# Designing a nanobody against a tetratricopeptide repeat protein

The target was a tetratricopeptide repeat-containing protein from Pseudomonadota, possibly a single domain of it.

Target sequence: MKATTEILQLLSEVGYMACFKGDSVRSQAIMEGVDAIAREQSSIKMGVAVAKMYAGDMDGAISIFRDQVLAKEPDHMSAKCFLGIALNLSGEADEARTLFEEVSLRGNSDEKGIADFYLSK

Starting nanobody, numbered sequentially: QVQLVESGGGLVQSGDSLRLSCTASGRSLSNFDLGWYRQAPGKRRELVADITRDGSPEYADSVKGRFTISRDNTKDTVYLQMNSLKPEDTAVYYCNAFDRAAFLAYWGKGTQVTVSS

This is the structural model for those sequences.
Amino acid sequence: MKATTEILQLLSEVGYMACFKGDSVRSQAIMEGVDAIAREQSSIKMGVAVAKMYAGDMDGAISIFRDQVLAKEPDHMSAKCFLGIALNLSGEADEARTLFEEVSLRGNSDEKGIADFYLSK
Amino acid sequence: QVQLVESGGGLVQSGDSLRLSCTASGRSLSNFDLGWYRQAPGKRRELVADITRDGSPEYADSVKGRFTISRDNTKDTVYLQMNSLKPEDTAVYYCNAFDRAAFLAYWGKGTQVTVSS
């Protein structure tokens, strides 16, 4: 309970700040977006998946991004971005590169910046 | 949020030296891995040099021995000393800051370096 709450708190700060790069205004925009059922559900699942990445459980994170977030929202660029990171850390570089190439073309400016970094290594 | 501004680019002749600087605002760079990347026309952006938050540098093979990356965390600045420049070094050079804990990367807008023969 306490560790789960702290992880979700940390992930809200990291995941949404990572995606939108913000101050208090972007934090509020993320909270307002949570009222959409699909975005709210995806936001929770994104948070759990990123927490698993921090804990070193890349397989668990990959499963959530693929089977829960992207299965419902195939064009979720943040999920593709983080899935690429998790796959890269797991040694699946070819699949990760394919995802980053898509994010570099279709993501928002923050997502593109992350993808371009990984594509440039 | 981090904003990065590069400076020091320009037109030089083969064999010359240039020093690039990149200064951050918004957040301290002390916890970031920092780097310089370059993009020549028609090519992908590629790593030139990076330096970990602990100060460990790494270089692309094409620049080893000629370029030196360094960081000054008290000024939130990363430097690239470029010696013995070649026409092949002509590119837009980009500063990058990578937050390993958040998996986020920040880019500057780039500075043009042109090396004439």

All structures here were computed, and every statement about binding comes from a prediction of the interface, not a measurement.

## CDR3 and target Y54

The first design changed the nanobody's CDR3: N to Y at position 96, A to M at 102, L to P at 104 and A to G at 105. It scored below the starting sequence, which remained the reference, meaning the best design so far and the parent of the next. Originally, binder N96 and A105 lay against target F117, binder L104 met target I114, and binder A102 grazed target Y54. The mutant could not be placed reliably, so its contacts could not explain the drop.

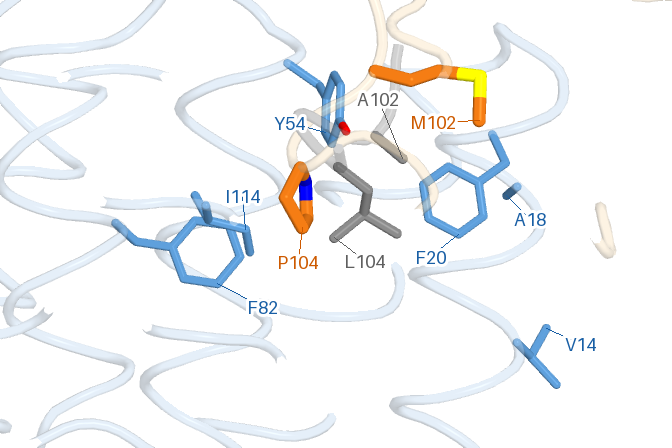
L to P at 104 and A to M at 102, with old side chains gray, new ones orange and target residues, including Y54, F82 and I114, blue. Throughout, dashed lines are the polar contacts of just the one model drawn; the discussion ignores those that don't recur across predictions.

A to L at position 102, on its own, ranked higher and became the reference. Leucine rested against target Y54 and hydrogen-bonded to it through the binder backbone. Fuller contact with that aromatic ring probably outweighed the loss of a backbone hydrogen bond between binder R45 and target S120.

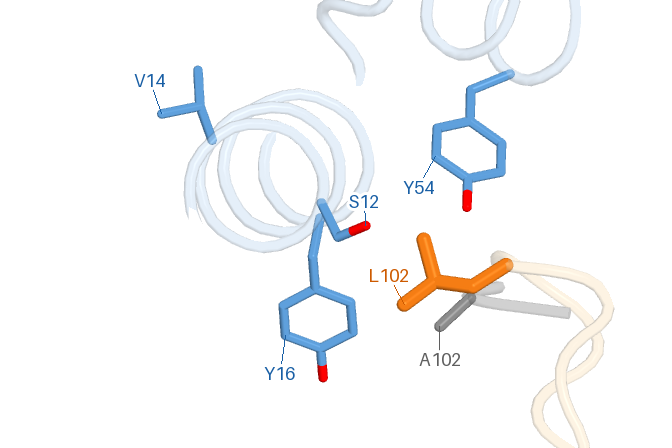
A to L at 102, with target V14, Y16 and Y54.

With L to P at position 102, the design scored far below the reference. Leucine's contacts with target Y54 gave way to an uncertain pose. Proline has no backbone NH and restricts the chain, and either feature may have disturbed this part of the loop.

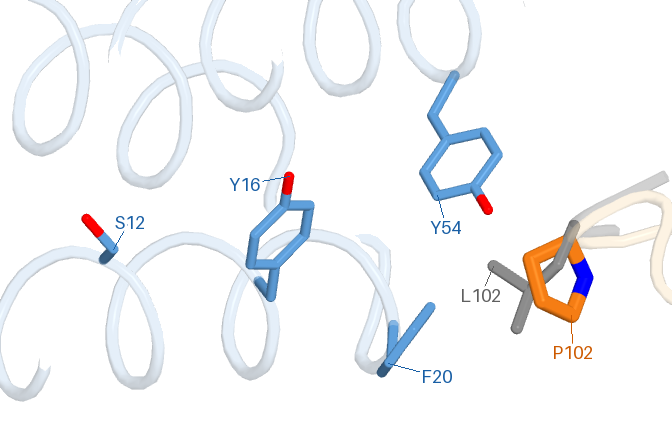
L to P at 102, with target Y16, F20 and Y54.

## CDR1 and the middle of CDR3

D to Y at position 99 was expected to give a much weaker binder. Binder D99 had no lasting contact with the target, yet the mutant had no dependable pose. Direct contacts did not explain this, though the aspartate may have helped shape CDR3.

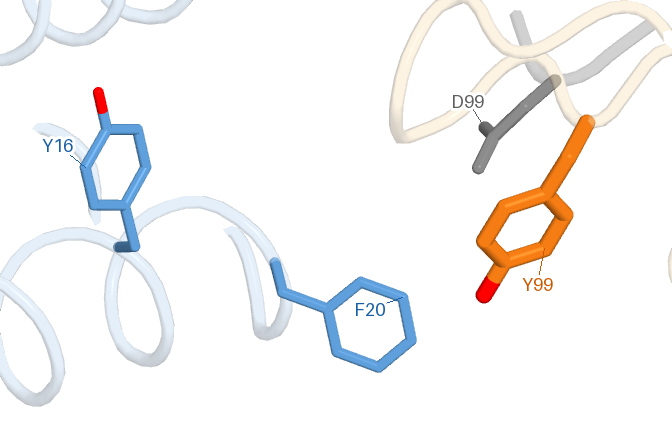
D to Y at 99, with target Y16 and F20.

The next design combined L to V at position 29 and F to Y at 32, both in CDR1, with D to G at 99. It ranked far lower. None of the original residues touched the target consistently, and the new complex was uncertain. The shared loss of D99 suggested a common cause with the previous design, without establishing one.

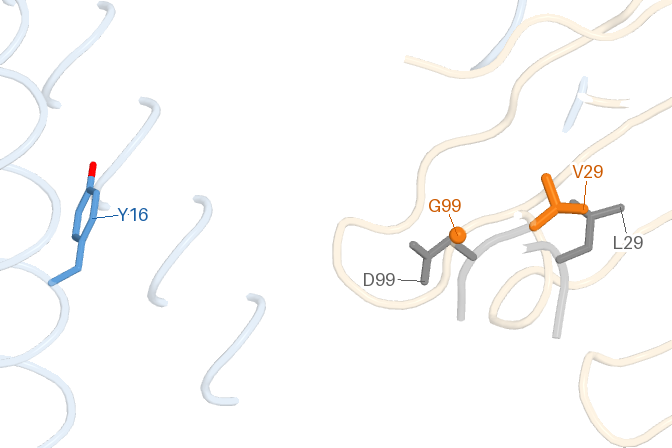
D to G at 99 and L to V at 29, with target Y16.

Combining S to T at position 28, L to V at 29 and L to G at 102 put the design far below the reference. No reliable pose emerged. Of the replaced residues, only L102 had engaged the target, so losing its side chain beside target Y54 and loosening the backbone was a plausible cause.

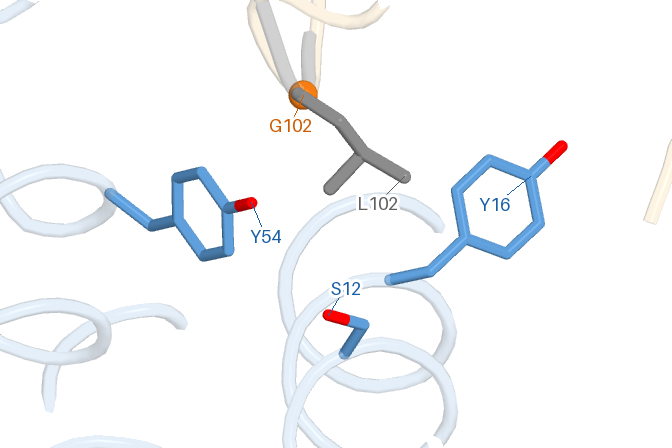
L to G at 102, overlaid on the earlier pose, with target S12, Y16 and Y54.

## The hydrophobic surface under CDR3

F to Y at position 98, L to M at 104 and A to P at 105 together scored far above the reference, and all were carried forward. Binder Y98 kept phenylalanine's contact with target F117 and added a hydrogen bond to target Y118, in keeping with its new hydroxyl. Binder M104 covered target F82 and I114, as leucine had. Binder P105 reached target I114 as well as F117, which alanine had already touched. The hydrogen bond, the wider nonpolar contact and a stiffer loop could each have helped, but this design did not separate them.

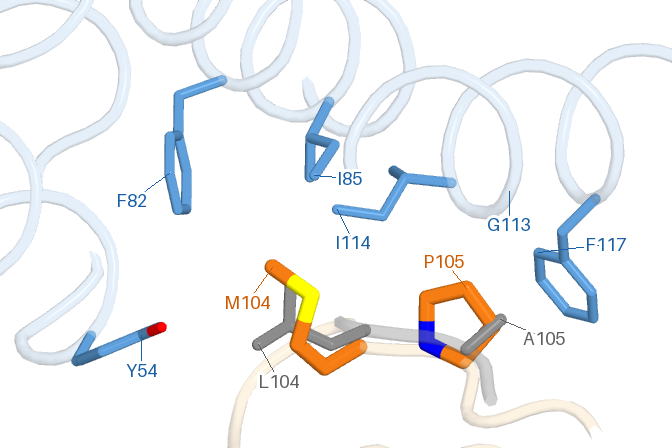
L to M at 104 and A to P at 105, with target F82, I114 and F117.

Next came L to V at position 29, F to Y at 32, L to N at 102 and F to W at 103. This design was expected to be a stronger binder and became the reference. Binder N102 still lay against target Y54, with a hydrogen bond replacing the one from leucine's backbone. Like phenylalanine, binder W103 contacted target M53, Y54, I85 and L89 and made a backbone hydrogen bond to target Y118, although contact with target M58 disappeared. Framework R44 gained contact with target L119.

The CDR1 residues still made no sustained contact. Their presence in an improved design pointed further toward glycine at 99 as the problem when they had accompanied it earlier.

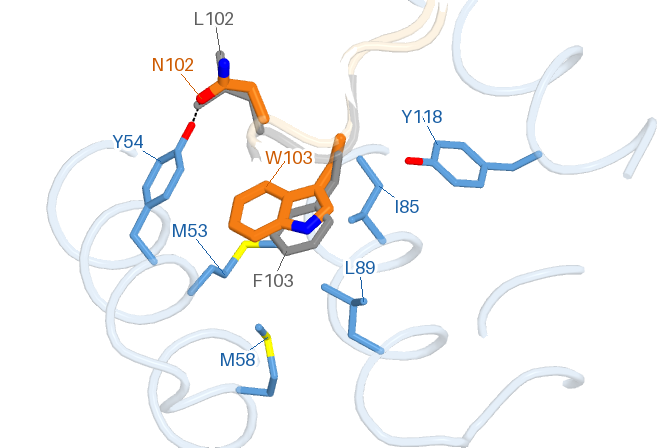
F to W at 103 and L to N at 102, with target M53, Y54, I85, L89 and Y118.

## CDR2 position 50 and the CDR3 aromatics

D to P at position 50 ranked far lower. Binder D50 had formed a salt bridge with target K121 in the starting complex, but had no persistent contact in the current reference. The mutant's uncertain pose therefore more likely reflected proline distorting the nanobody's strand than a lost charge pair.

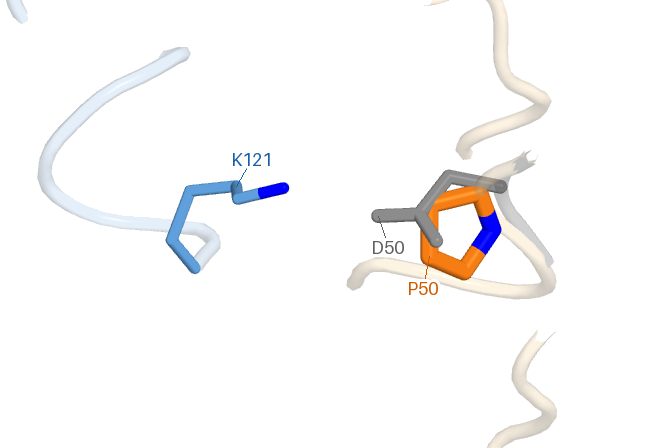
D to P at 50, overlaid on the earlier pose, with target K121.

A design with D to N at position 50, N to T at 102 and W to Y at 103 scored far below the reference. The nanobody shifted on the target. Its Y103 lay against target G47 instead of tryptophan's hydrophobic patch, its T102 lost target Y54, and position 50 remained unengaged. Packing of binder R44 with target L119 and of binder Y98 with target Y118 also disappeared. A smaller, more polar ring at 103 may have anchored the loop less well, though the other mutations could have contributed.

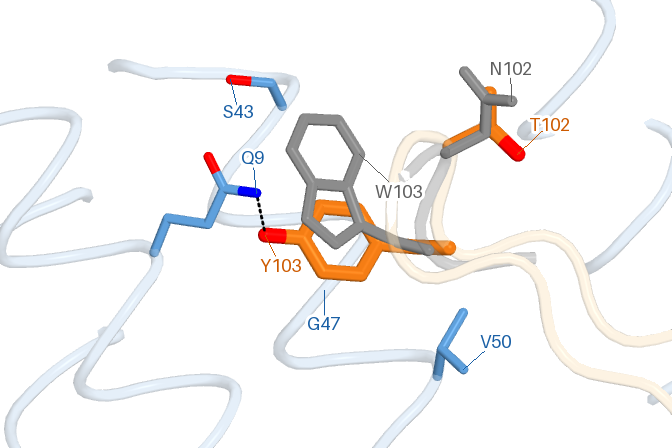
W to Y at 103 and N to T at 102, with the old binder overlaid on the new pose beside target S43, G47 and V50.

D to N at position 50, Y to M at 98, W to D at 103 and P to L at 105 were together expected to make a much weaker binder. The prediction settled on no clear pose. Methionine lacked the ring and hydroxyl that tyrosine had offered target F117 and Y118, while aspartate put a charge where tryptophan had met target I85 and L89. Either could have been costly, as could losing the proline.

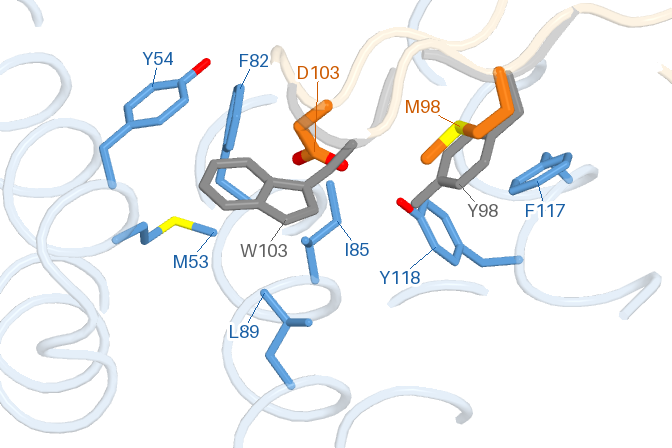
W to D at 103 and Y to M at 98, overlaid on the earlier pose, with target I85, L89, F117 and Y118.

## Along target I114, F117 and Y118

Y to I at position 98 alone ranked far lower. Isoleucine still touched target F117 but lost both the packing and the hydrogen bond with target Y118. Binder N102 also stopped packing against target Y54. Hydrophobicity alone was apparently insufficient here, since the shorter, branched side chain no longer spanned the neighboring target rings.

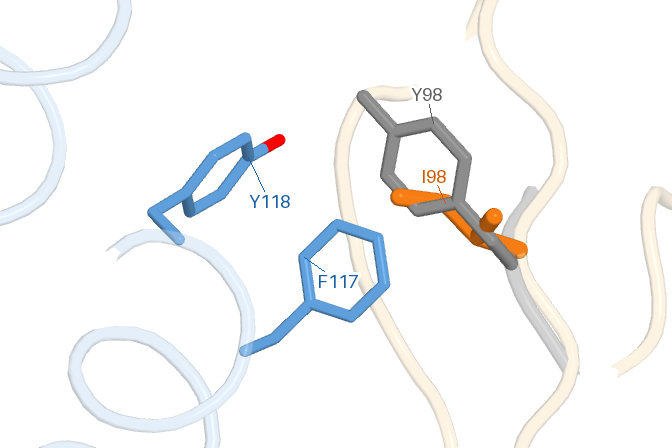
Y to I at 98, with target F117 and Y118.

Another design carried N to I at position 102, M to Q at 104 and P to W at 105, and it scored far below the reference. The original residues had covered target Y54, F82, I114 and F117, whereas the mutant had no trustworthy placement. Glutamine may have been too polar for that surface or tryptophan too bulky, and isoleucine's side chain could not form a hydrogen bond.

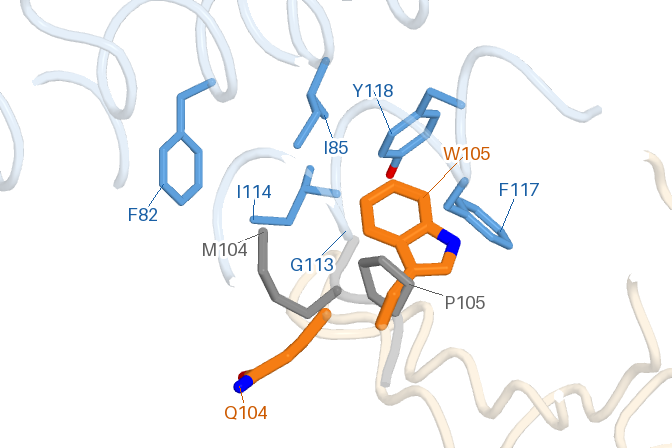
P to W at 105 and M to Q at 104, overlaid on the earlier pose, with target F82, I114 and F117.

Y to F at position 98, N to L at 102 and P to N at 105 gave a design that ranked much lower. Its pose was unresolved. Binder F98 and L102 had both appeared in an earlier reference, which cast suspicion on polar asparagine replacing proline against target I114 and F117. However, reverting 98 also removed the hydroxyl beside target Y118, so the cause stayed open.

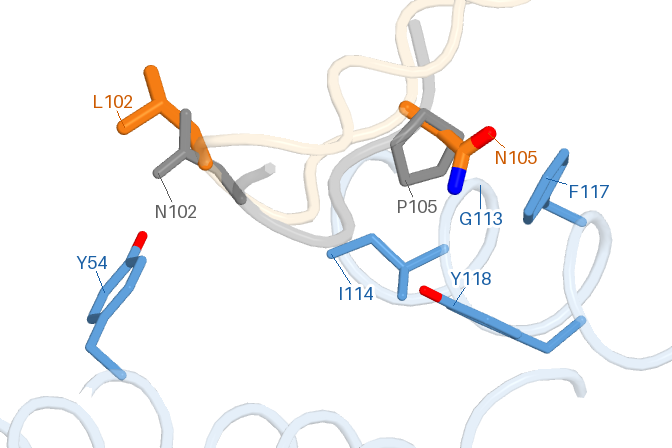
N to L at 102 and P to N at 105, overlaid on the earlier pose, with target Y54, I114 and F117.

After N to D at position 96, the nanobody was expected to be a far weaker binder. Asparagine had rested against target F117, while the aspartate mutant could not be positioned with confidence. The side chains are almost the same size, so the likely problem was a negative charge next to a nonpolar ring.

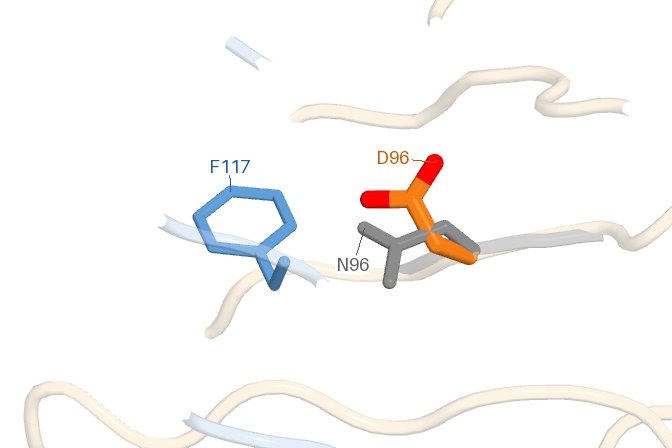
N to D at 96, overlaid on the earlier pose, with target F117.

## The patch around binder position 103

Reverting W to F at position 103 scored below the reference. Phenylalanine kept the contacts with target M53, Y54, I85 and L89 and the backbone hydrogen bond to target Y118, but binder N102 lost its hydrogen bond to target Y54. This isolated a benefit of tryptophan in this background, perhaps because its larger ring filled the patch better and held its neighbor in place.

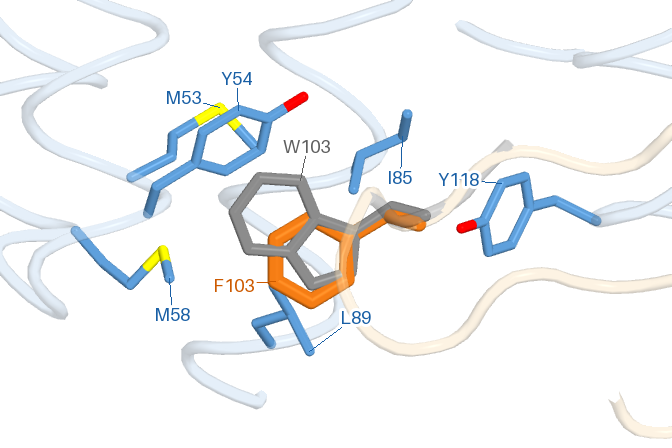
W to F at 103, with target M53, Y54, I85, L89 and Y118.

## What the predictions favor

The best design was the one that introduced V29, Y32, N102 and W103 on top of Y98, M104 and P105. It ranked far higher than the start and had a confidently predicted interface.

Best sequence: QVQLVESGGGLVQSGDSLRLSCTASGRSVSNYDLGWYRQAPGKRRELVADITRDGSPEYADSVKGRFTISRDNTKDTVYLQMNSLKPEDTAVYYCNAYDRANWMPYWGKGTQVTVSS

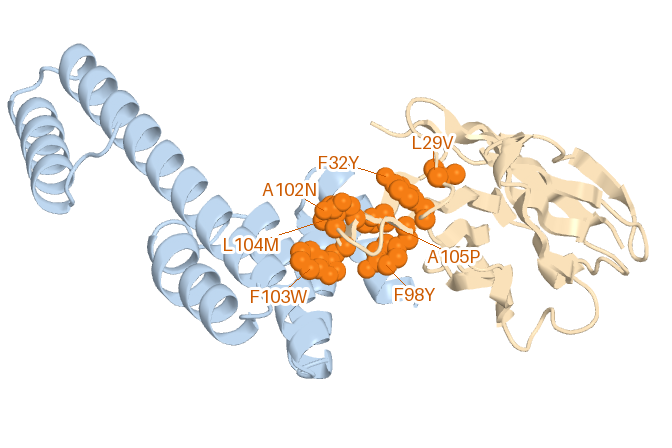
The whole final complex, with the target pale blue, the binder pale orange and side chains that differ from the start as orange spheres.

Against this helical, largely hydrophobic surface, the predictions favored an interface carried by CDR3. That meant tyrosine at 98 to span target F117 and Y118, and a large aromatic at 103, preferably tryptophan, against target M53, Y54, I85 and L89. Position 102 did well when it both packed against and hydrogen-bonded to target Y54, as leucine and asparagine did. Nonpolar M104 and compact P105 covered target F82, I114 and F117, although neither was tested alone. Target F117 was also contacted by neutral binder N96 and by framework Y37 and W107, the latter two never varied.

The predictions argued against proline at binder positions 50 and 102, aspartate at 96 and isoleucine at 98. They also favored keeping binder D99, even though it made no lasting contact with the target.